Side-chain swaps in a minibinder against bacterial dihydrofolate reductase

The target is a bacterial dihydrofolate reductase: MSAKASVFIATSLDGFIARTDGNLDWLDAASATVPAGEDCGYSAFMESVDVLVMGRKTFEKVRTLGPWPYGDTAVIVLSRNPIPFPDDLPDCVTHSSESPAELHRRLSEQGAEKLYIDGGVTIQRFMRAGLINEMIITAIPVLLGDGIPLHGALDRDVRLNHRGTQTFDWGFVQSTYAVNATEDERPKANADK

The starting binder is: MLEIKNPTLEEAFKYIDEFAKERGATASILYIDFLGIIHFELTDKKGKKREYALAGNKIRELK

Co-folded model of the target and the binder:
Amino acid sequence: MSAKASVFIATSLDGFIARTDGNLDWLDAASATVPAGEDCGYSAFMESVDVLVMGRKTFEKVRTLGPWPYGDTAVIVLSRNPIPFPDDLPDCVTHSSESPAELHRRLSEQGAEKLYIDGGVTIQRFMRAGLINEMIITAIPVLLGDGIPLHGALDRDVRLNHRGTQTFDWGFVQSTYAVNATEDERPKANADK
Amino acid sequence: MLEIKNPTLEEAFKYIDEFAKERGATASILYIDFLGIIHFELTDKKGKKREYALAGNKIRELK
Repeated sequence: MSAKASVFIATSLDGFIARTDGNLDWLDAASATVPAGEDCGYSAFMESVDVLVMGRKTFEKVRTLGPWPYGDTAVIVLSRNPIPFPDDLPDCVTHSSESPAELHRRLSEQGAEKLYIDGGVTIQRFMRAGLINEMIITAIPVLLGDGIPLHGALDRDVRLNHRGTQTFDWGFVQSTYAVNATEDERPKANADK
Repeated sequence: MLEIKNPTLEEAFKYIDEFAKERGATASILYIDFLGIIHFELTDKKGKKREYALAGNKIRELK
């Protein structure tokens, strides 16, 4: 059984995940509007995750934390070069220099059913490889005008099937899409006959 | 001071710990969500638990 790779992320209404310099001030401001105890389904999503995959930059930001925020969830840090891990990290945090396709195959063979892909560069790498199966996108009611896009450049259109949308009283809109990568992609030349 | 971009979660955890000490309680982090909101609880000396969220620079109790 092939693992399903999911994205769970906030974007501006105009599709950015960060400012051009990586700043998240707009997201911090929006978080203050969320009622205490609300998380837009995040904890339920994390309960379903077998492996969290992130890049070096995301790991380095998380590593500056005091407590490790992912509990016993298996975490794989993708980078070309080995990363020194502090001794206090859980044993389920490991490094890999595999490509997205190699890692996805290995995790699937190991029995992982759901992967959470996090970090802008890592998401874009998995998306270019056609490995993203699901996107849960929370649109924040702000226009940034410029920034780092969720998907990056695409060689061809990626078809999505809408699974559902939830609105929140504080103005967030969360939509879930299935990604139809291989079986639902059609050659554009055949479509234009 | 790391004010230029985003404060570190280390600074946020220290703030939560100070908030708990002011109330005669200990803090336990429950989780951090995809928005960066830290969900935590305070346990007082009698074992009573109250839930809170830190979003940006504001701590608010769950109703």

All complexes here are computed models, and all binding outcomes are predictions from them, not measurements.

1. If the starting binder is edited by Gly56Ala, it is predicted to bind more strongly. The loop glycine only grazes target Ser31, whereas alanine packs against target Ala32. The added methyl group probably supplies a small nonpolar contact and may also stiffen the loop. Elsewhere, binder Leu9 and Glu10 gain contacts with target Lys61 and Thr64, while contacts with target Gly66 and Leu27 are lost. This variant becomes the template, the design on which further swaps are made.

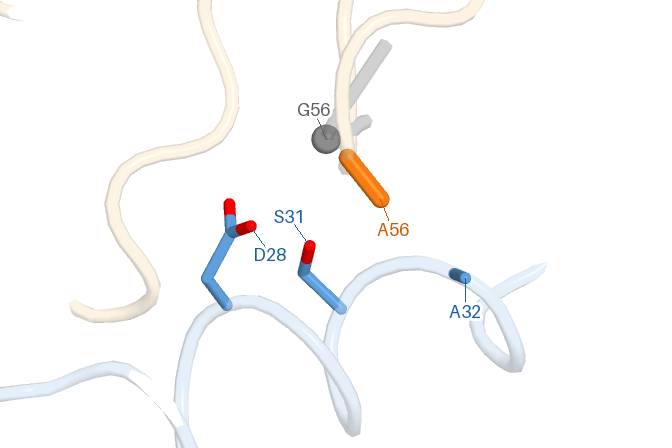
Gly56Ala near target Asp28, Ser31 and Ala32, with the old side chain in gray, the new one in orange and target residues in blue. Dashes in these pictures mark polar contacts in a single prediction; the description keeps to bonds found in a majority of the models.

2. Phe34His/Ala53Val/Leu62Val makes predicted binding stronger. In a binder loop, His34 keeps the phenylalanine's packing against target Phe8, Ile9, Ala10, Cys40 and Tyr42, and its polar ring forms a hydrogen bond with target Thr138. On the binder's third strand, Val53 packs against target Ala36, where alanine only brushed target Gly37. Binder Val62 preserves the leucine's contacts with target Ala36 and Gly37, and binder Ala56 gains a backbone hydrogen bond to target Asp28. No single swap can be credited, and all three enter the template.

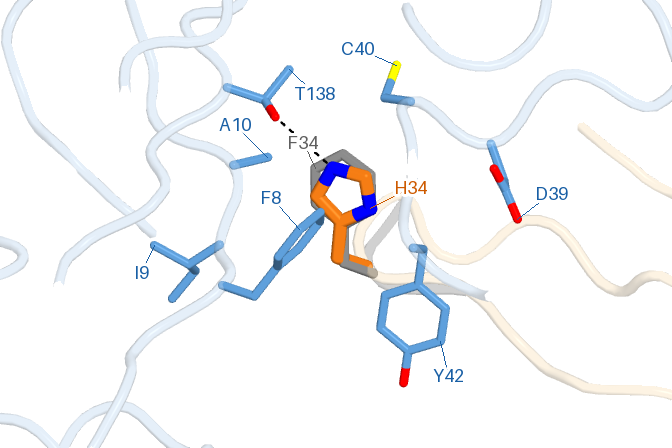
Phe34His with target Phe8, Ile9, Ala10, Cys40, Tyr42 and Thr138.

3. The Asp33Asn change seems to hurt predicted binding greatly. Asp33, on the binder's first strand, packs against target Asp39 and Tyr42; with asparagine, the binder cannot be placed reliably. The swap keeps the size and removes the charge, but the aspartate shows no salt bridge, so its contacts do not explain the loss. The template is unchanged.

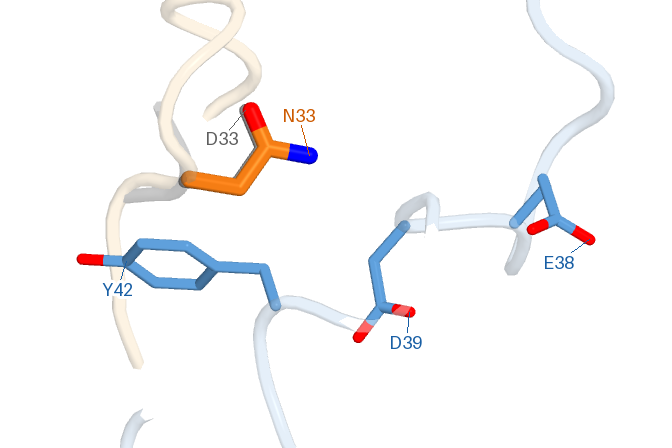
Asp33Asn beside target Glu38, Asp39 and Tyr42.

4. With Ala55Gln, the binder is expected to bind about as strongly as the template. Alanine, on the third strand, packs against target Ser31. Glutamine instead donates hydrogen bonds to the backbone of target Ser31 and Val34, while neighboring binder Ala56 loses its bond to target Asp28. The gains and losses plausibly cancel, and alanine stays.

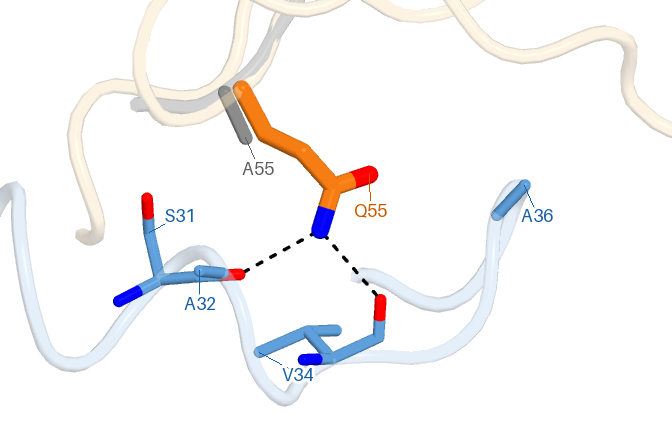
Ala55Gln near target Ser31, Ala32, Val34 and Ala36.

5. Glu61Phe leaves predicted binding essentially the same. On the binder's fourth strand, both side chains only skim target Ala36, although binder Arg60 now packs against that residue. An aromatic ring presumably adds little where there is so little surface to cover. The swap is not kept.

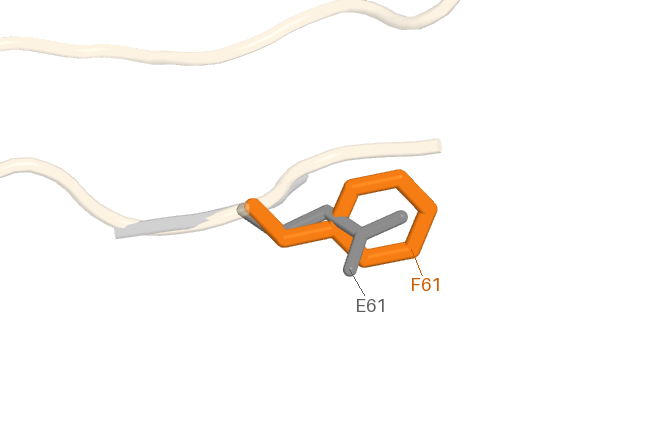
Glu61Phe, with no target residue close enough to be drawn.

6. The Phe13Leu/Leu30Ile/Ala56Leu change appears very damaging to predicted binding. In the template, helical Phe13 rests on target Leu65 and Pro67, Leu30 on the first strand hardly reaches target Pro69, and Ala56 contacts target Asp28 and Ala32. The variant has no dependable modeled position on the target. Loss of the aromatic ring or crowding at binder position 56 could be responsible, but the three effects cannot be separated. None of the swaps is carried forward.

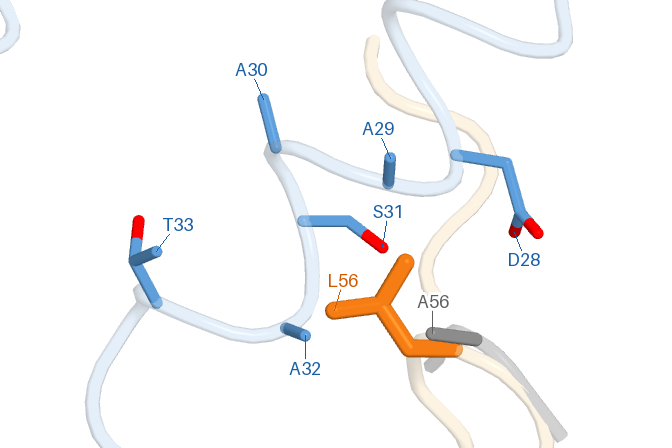
Ala56Leu beside target Asp28, Ser31 and Ala32, with the variant laid onto the template's pose.

7. If the template is edited by Asp33Met, it is predicted to bind far less strongly. A longer, nonpolar side chain replaces the aspartate lying against target Asp39 and Tyr42, and the modeled arrangement again becomes uncertain. Since asparagine also fares badly, extra bulk alone is an unlikely explanation. Asp33 remains.

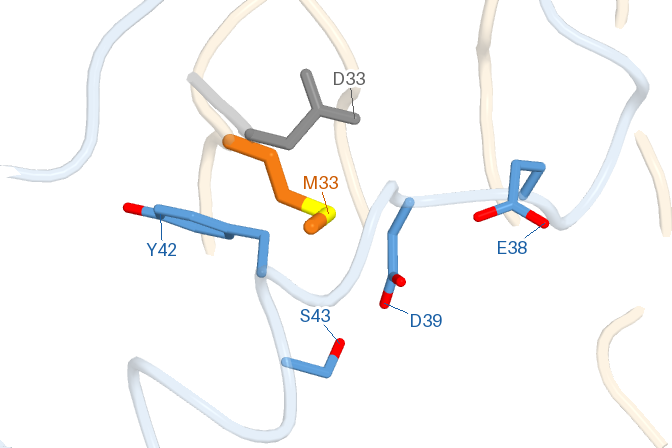
Asp33Met beside target Glu38, Asp39, Tyr42 and Ser43.

8. Ile4Phe strengthens predicted binding. The isoleucine, in the binder's N-terminal loop, has no consistent contact with the target. Phenylalanine packs against target Ile17, Ala18, Gly22, Leu24 and Ile148, a largely nonpolar patch suited to an aromatic ring. Its neighbors engage too: binder Met1 forms a backbone hydrogen bond to target Asp118, Leu2 packs against target Val62, and Glu3 hydrogen-bonds to target Thr58. The ring appears to anchor the whole segment, outweighing lost contacts with target Lys61 and Leu65. This variant is the new template.

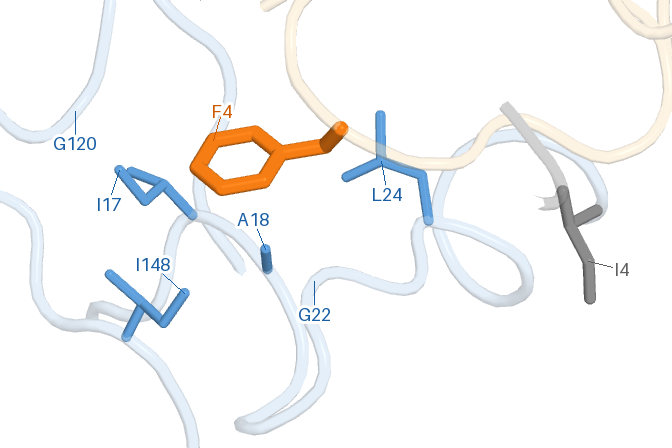
Ile4Phe among target Ile17, Ala18, Gly22, Leu24 and Ile148, with the old binder laid onto the new pose.

9. The Ile32Gln change seems to hurt badly in the prediction. Isoleucine, on the first strand, packs against target Pro69, while glutamine only grazes target Tyr42. A flexible polar side chain is probably a poor substitute for a branched hydrocarbon against the proline ring. Binder Leu2 and Glu3 also lose their contacts with target Val62 and Thr58, suggesting a wider disturbance. The template keeps Ile32.

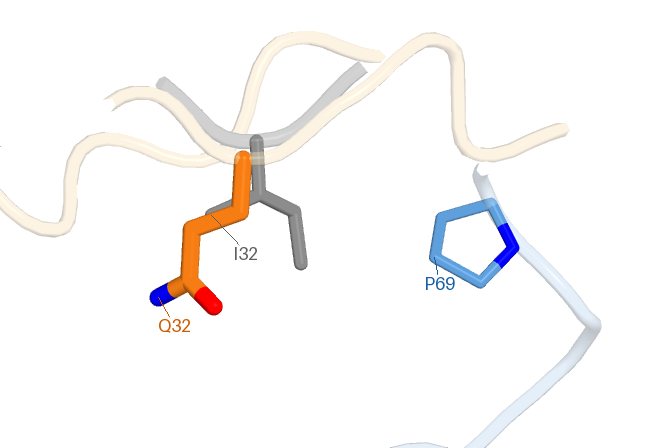
Ile32Gln beside target Pro69.

10. Given Asp33Gln, the binder is expected to bind much less strongly. Glutamine is polar, but like asparagine and methionine it yields no trustworthy pose to replace the one in which aspartate meets target Asp39 and Tyr42. All three replacements lack the carboxylate, so that group may be what matters, perhaps by supporting the binder's local shape. The swap is discarded.

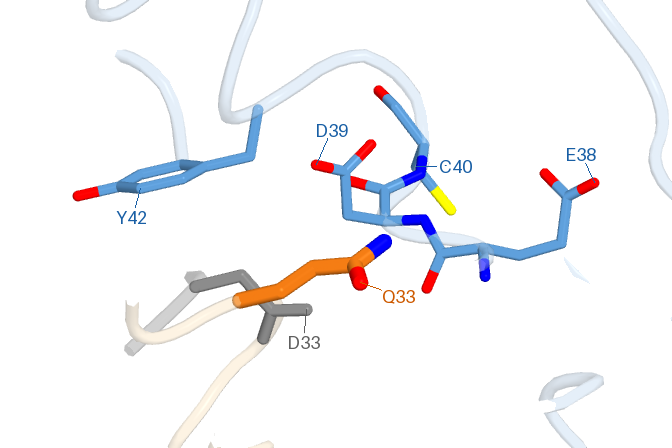
Asp33Gln near target Glu38, Asp39, Cys40 and Tyr42, with the variant laid onto the template's pose.

11. Phe4Trp makes computed binding weaker. Of the phenylalanine's partners, tryptophan keeps only target Gly22, giving up Ile17, Ala18, Leu24 and Ile148. Binder Met1 and Pro7 also lose contacts, while binder Leu9 and Glu10 regain theirs with target Lys61 and Thr64. The fused rings are probably too large to settle where a single ring fits. Phe4 is retained.

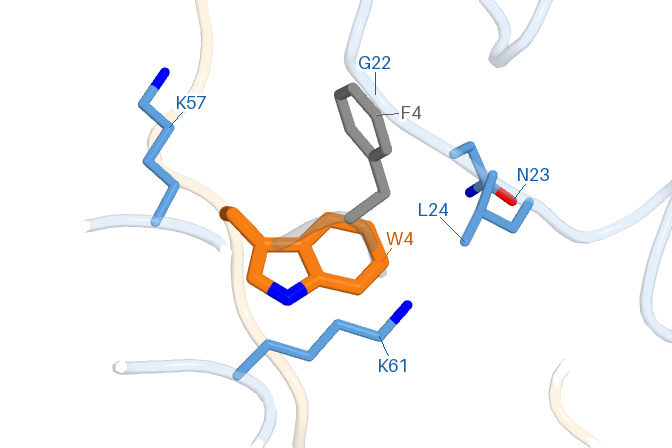
Phe4Trp with target Gly22, Asn23, Leu24, Lys57 and Lys61, the old binder laid onto the new pose.

12. The Ala55Met change appears to hurt predicted binding. Methionine brushes target Ser31, Ala32, Val34 and Ala36 without matching alanine's firm contact with Ser31. Binder Asn6 and Pro7 lose their packing around target Asp28, despite gains at target Thr64 and Leu65. Glutamine is tolerated here, so a long side chain may need hydrogen bonds to offset its cost, and methionine makes none. The template stands.

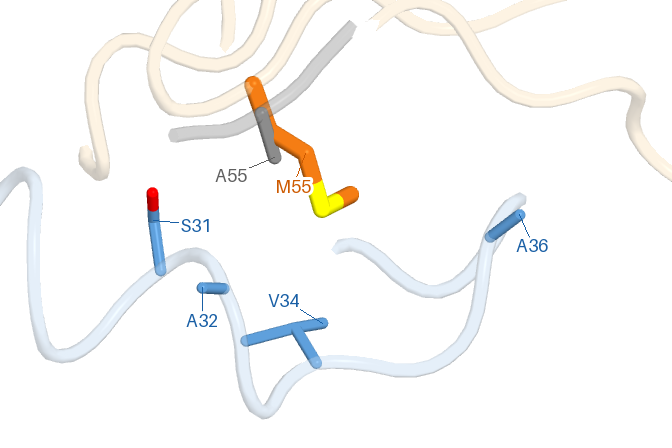
Ala55Met near target Ser31, Ala32, Val34 and Ala36.

13. If the template is edited by Leu9Ile/Ile32Leu/Val62Trp, it is predicted to bind far more weakly. Binder Ile9, in a loop, still packs against target Leu65. Binder Leu32 trades the side-chain contact with target Pro69 for a backbone hydrogen bond to target Tyr42. Binder Trp62 leaves target Ala36 to pack against Gly37 and Glu38, with a backbone bond to Gly37. Binder Val53 and Arg60 also lose target Ala36, and binder Asp33 loses target Asp39. Even a new salt bridge from binder Glu10 to target Lys61 does not compensate. The bulky tryptophan may displace this edge of the interface, but no swap is isolated, and none is kept.

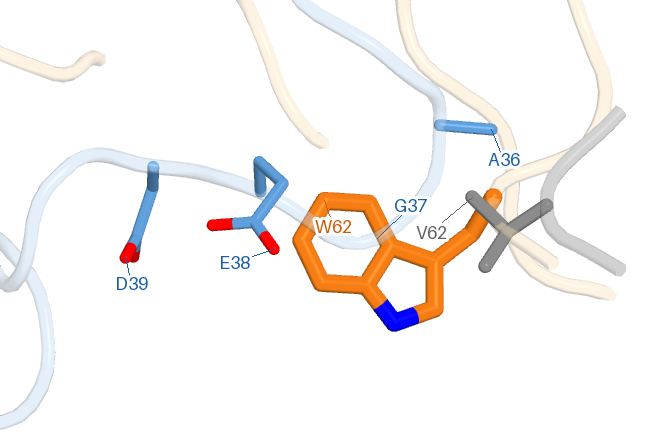
Val62Trp beside target Ala36, Gly37, Glu38 and Asp39.

14. Pro7Gln weakens predicted binding. The loop proline packs against target Asp25 and Asp28, whereas glutamine makes only glancing contact with target Lys61. Binder Lys5 also loses its backbone hydrogen bonds to target Gly22 and Leu24. Proline restricts backbone rotation and probably holds this loop in the shape those bonds require. It stays in the template.

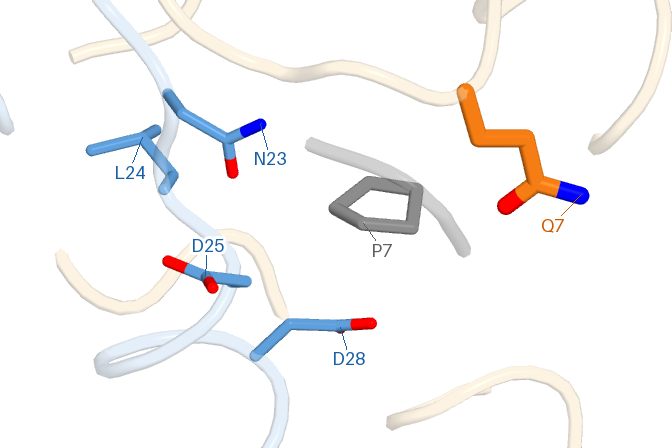
Pro7Gln near target Asn23, Leu24, Asp25 and Asp28.

15. The Glu3Phe change seems to hurt predicted binding severely. In the N-terminal loop, glutamate hydrogen-bonds to target Thr58 and the backbone of target Gly120, and packs against target Gly119. Phenylalanine cannot make these bonds and may crowd the site, which could explain why no reliable complex emerges. Glu3 is kept.

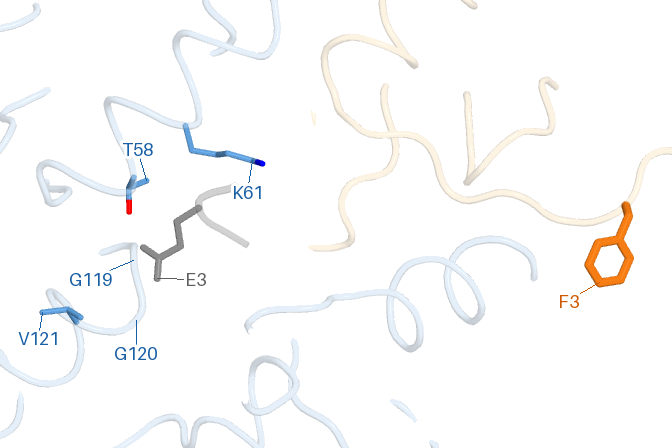
Glu3Phe near target Thr58, Gly119 and Gly120, with the variant laid onto the template's pose.

The best design is variant 8, which carries Ile4Phe/Phe34His/Ala53Val/Gly56Ala/Leu62Val. It is predicted to bind far more strongly than the starting binder, and its interface is modeled with confidence.

Its sequence is: MLEFKNPTLEEAFKYIDEFAKERGATASILYIDHLGIIHFELTDKKGKKREYVLAANKIREVK

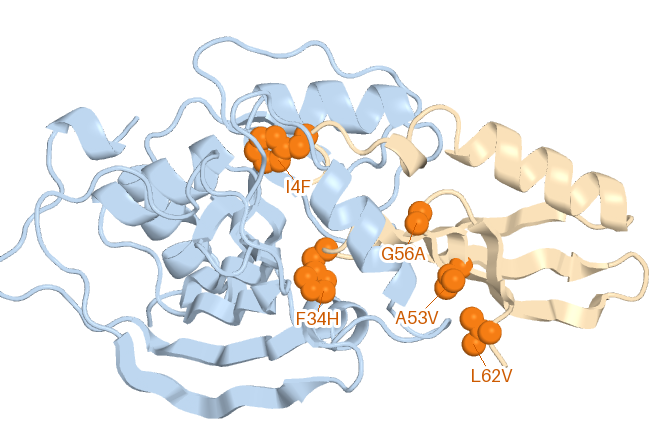
The whole final complex, with the target in pale blue, the binder in pale orange and side chains that differ from the start as orange spheres.

For this target, the predictions favor a binder whose N-terminal loop is held by phenylalanine at position 4 against target Ile17, Leu24 and Ile148. That anchor is supported by a hydrogen-bonding glutamate at binder position 3 and a rigid proline at 7. On the first strand, they favor isoleucine at 32 against target Pro69 and aspartate at 33 beside target Asp39 and Tyr42. Histidine at binder position 34 combines ring packing with a hydrogen bond to target Thr138, although its benefit is seen only together with the valines at 53 and 62, both against target Ala36.

Along target Ser31 and Ala32, the predictions favor alanine at binder positions 55 and 56, with glutamine an even trade at 55; position 61 accepts glutamate or phenylalanine. They disfavor phenylalanine at 3, tryptophan at 4, glutamine at 7 or 32, methionine at 55 and every tested replacement of Asp33. Added bulk is favored only where it finds a matching surface without displacing neighboring contacts.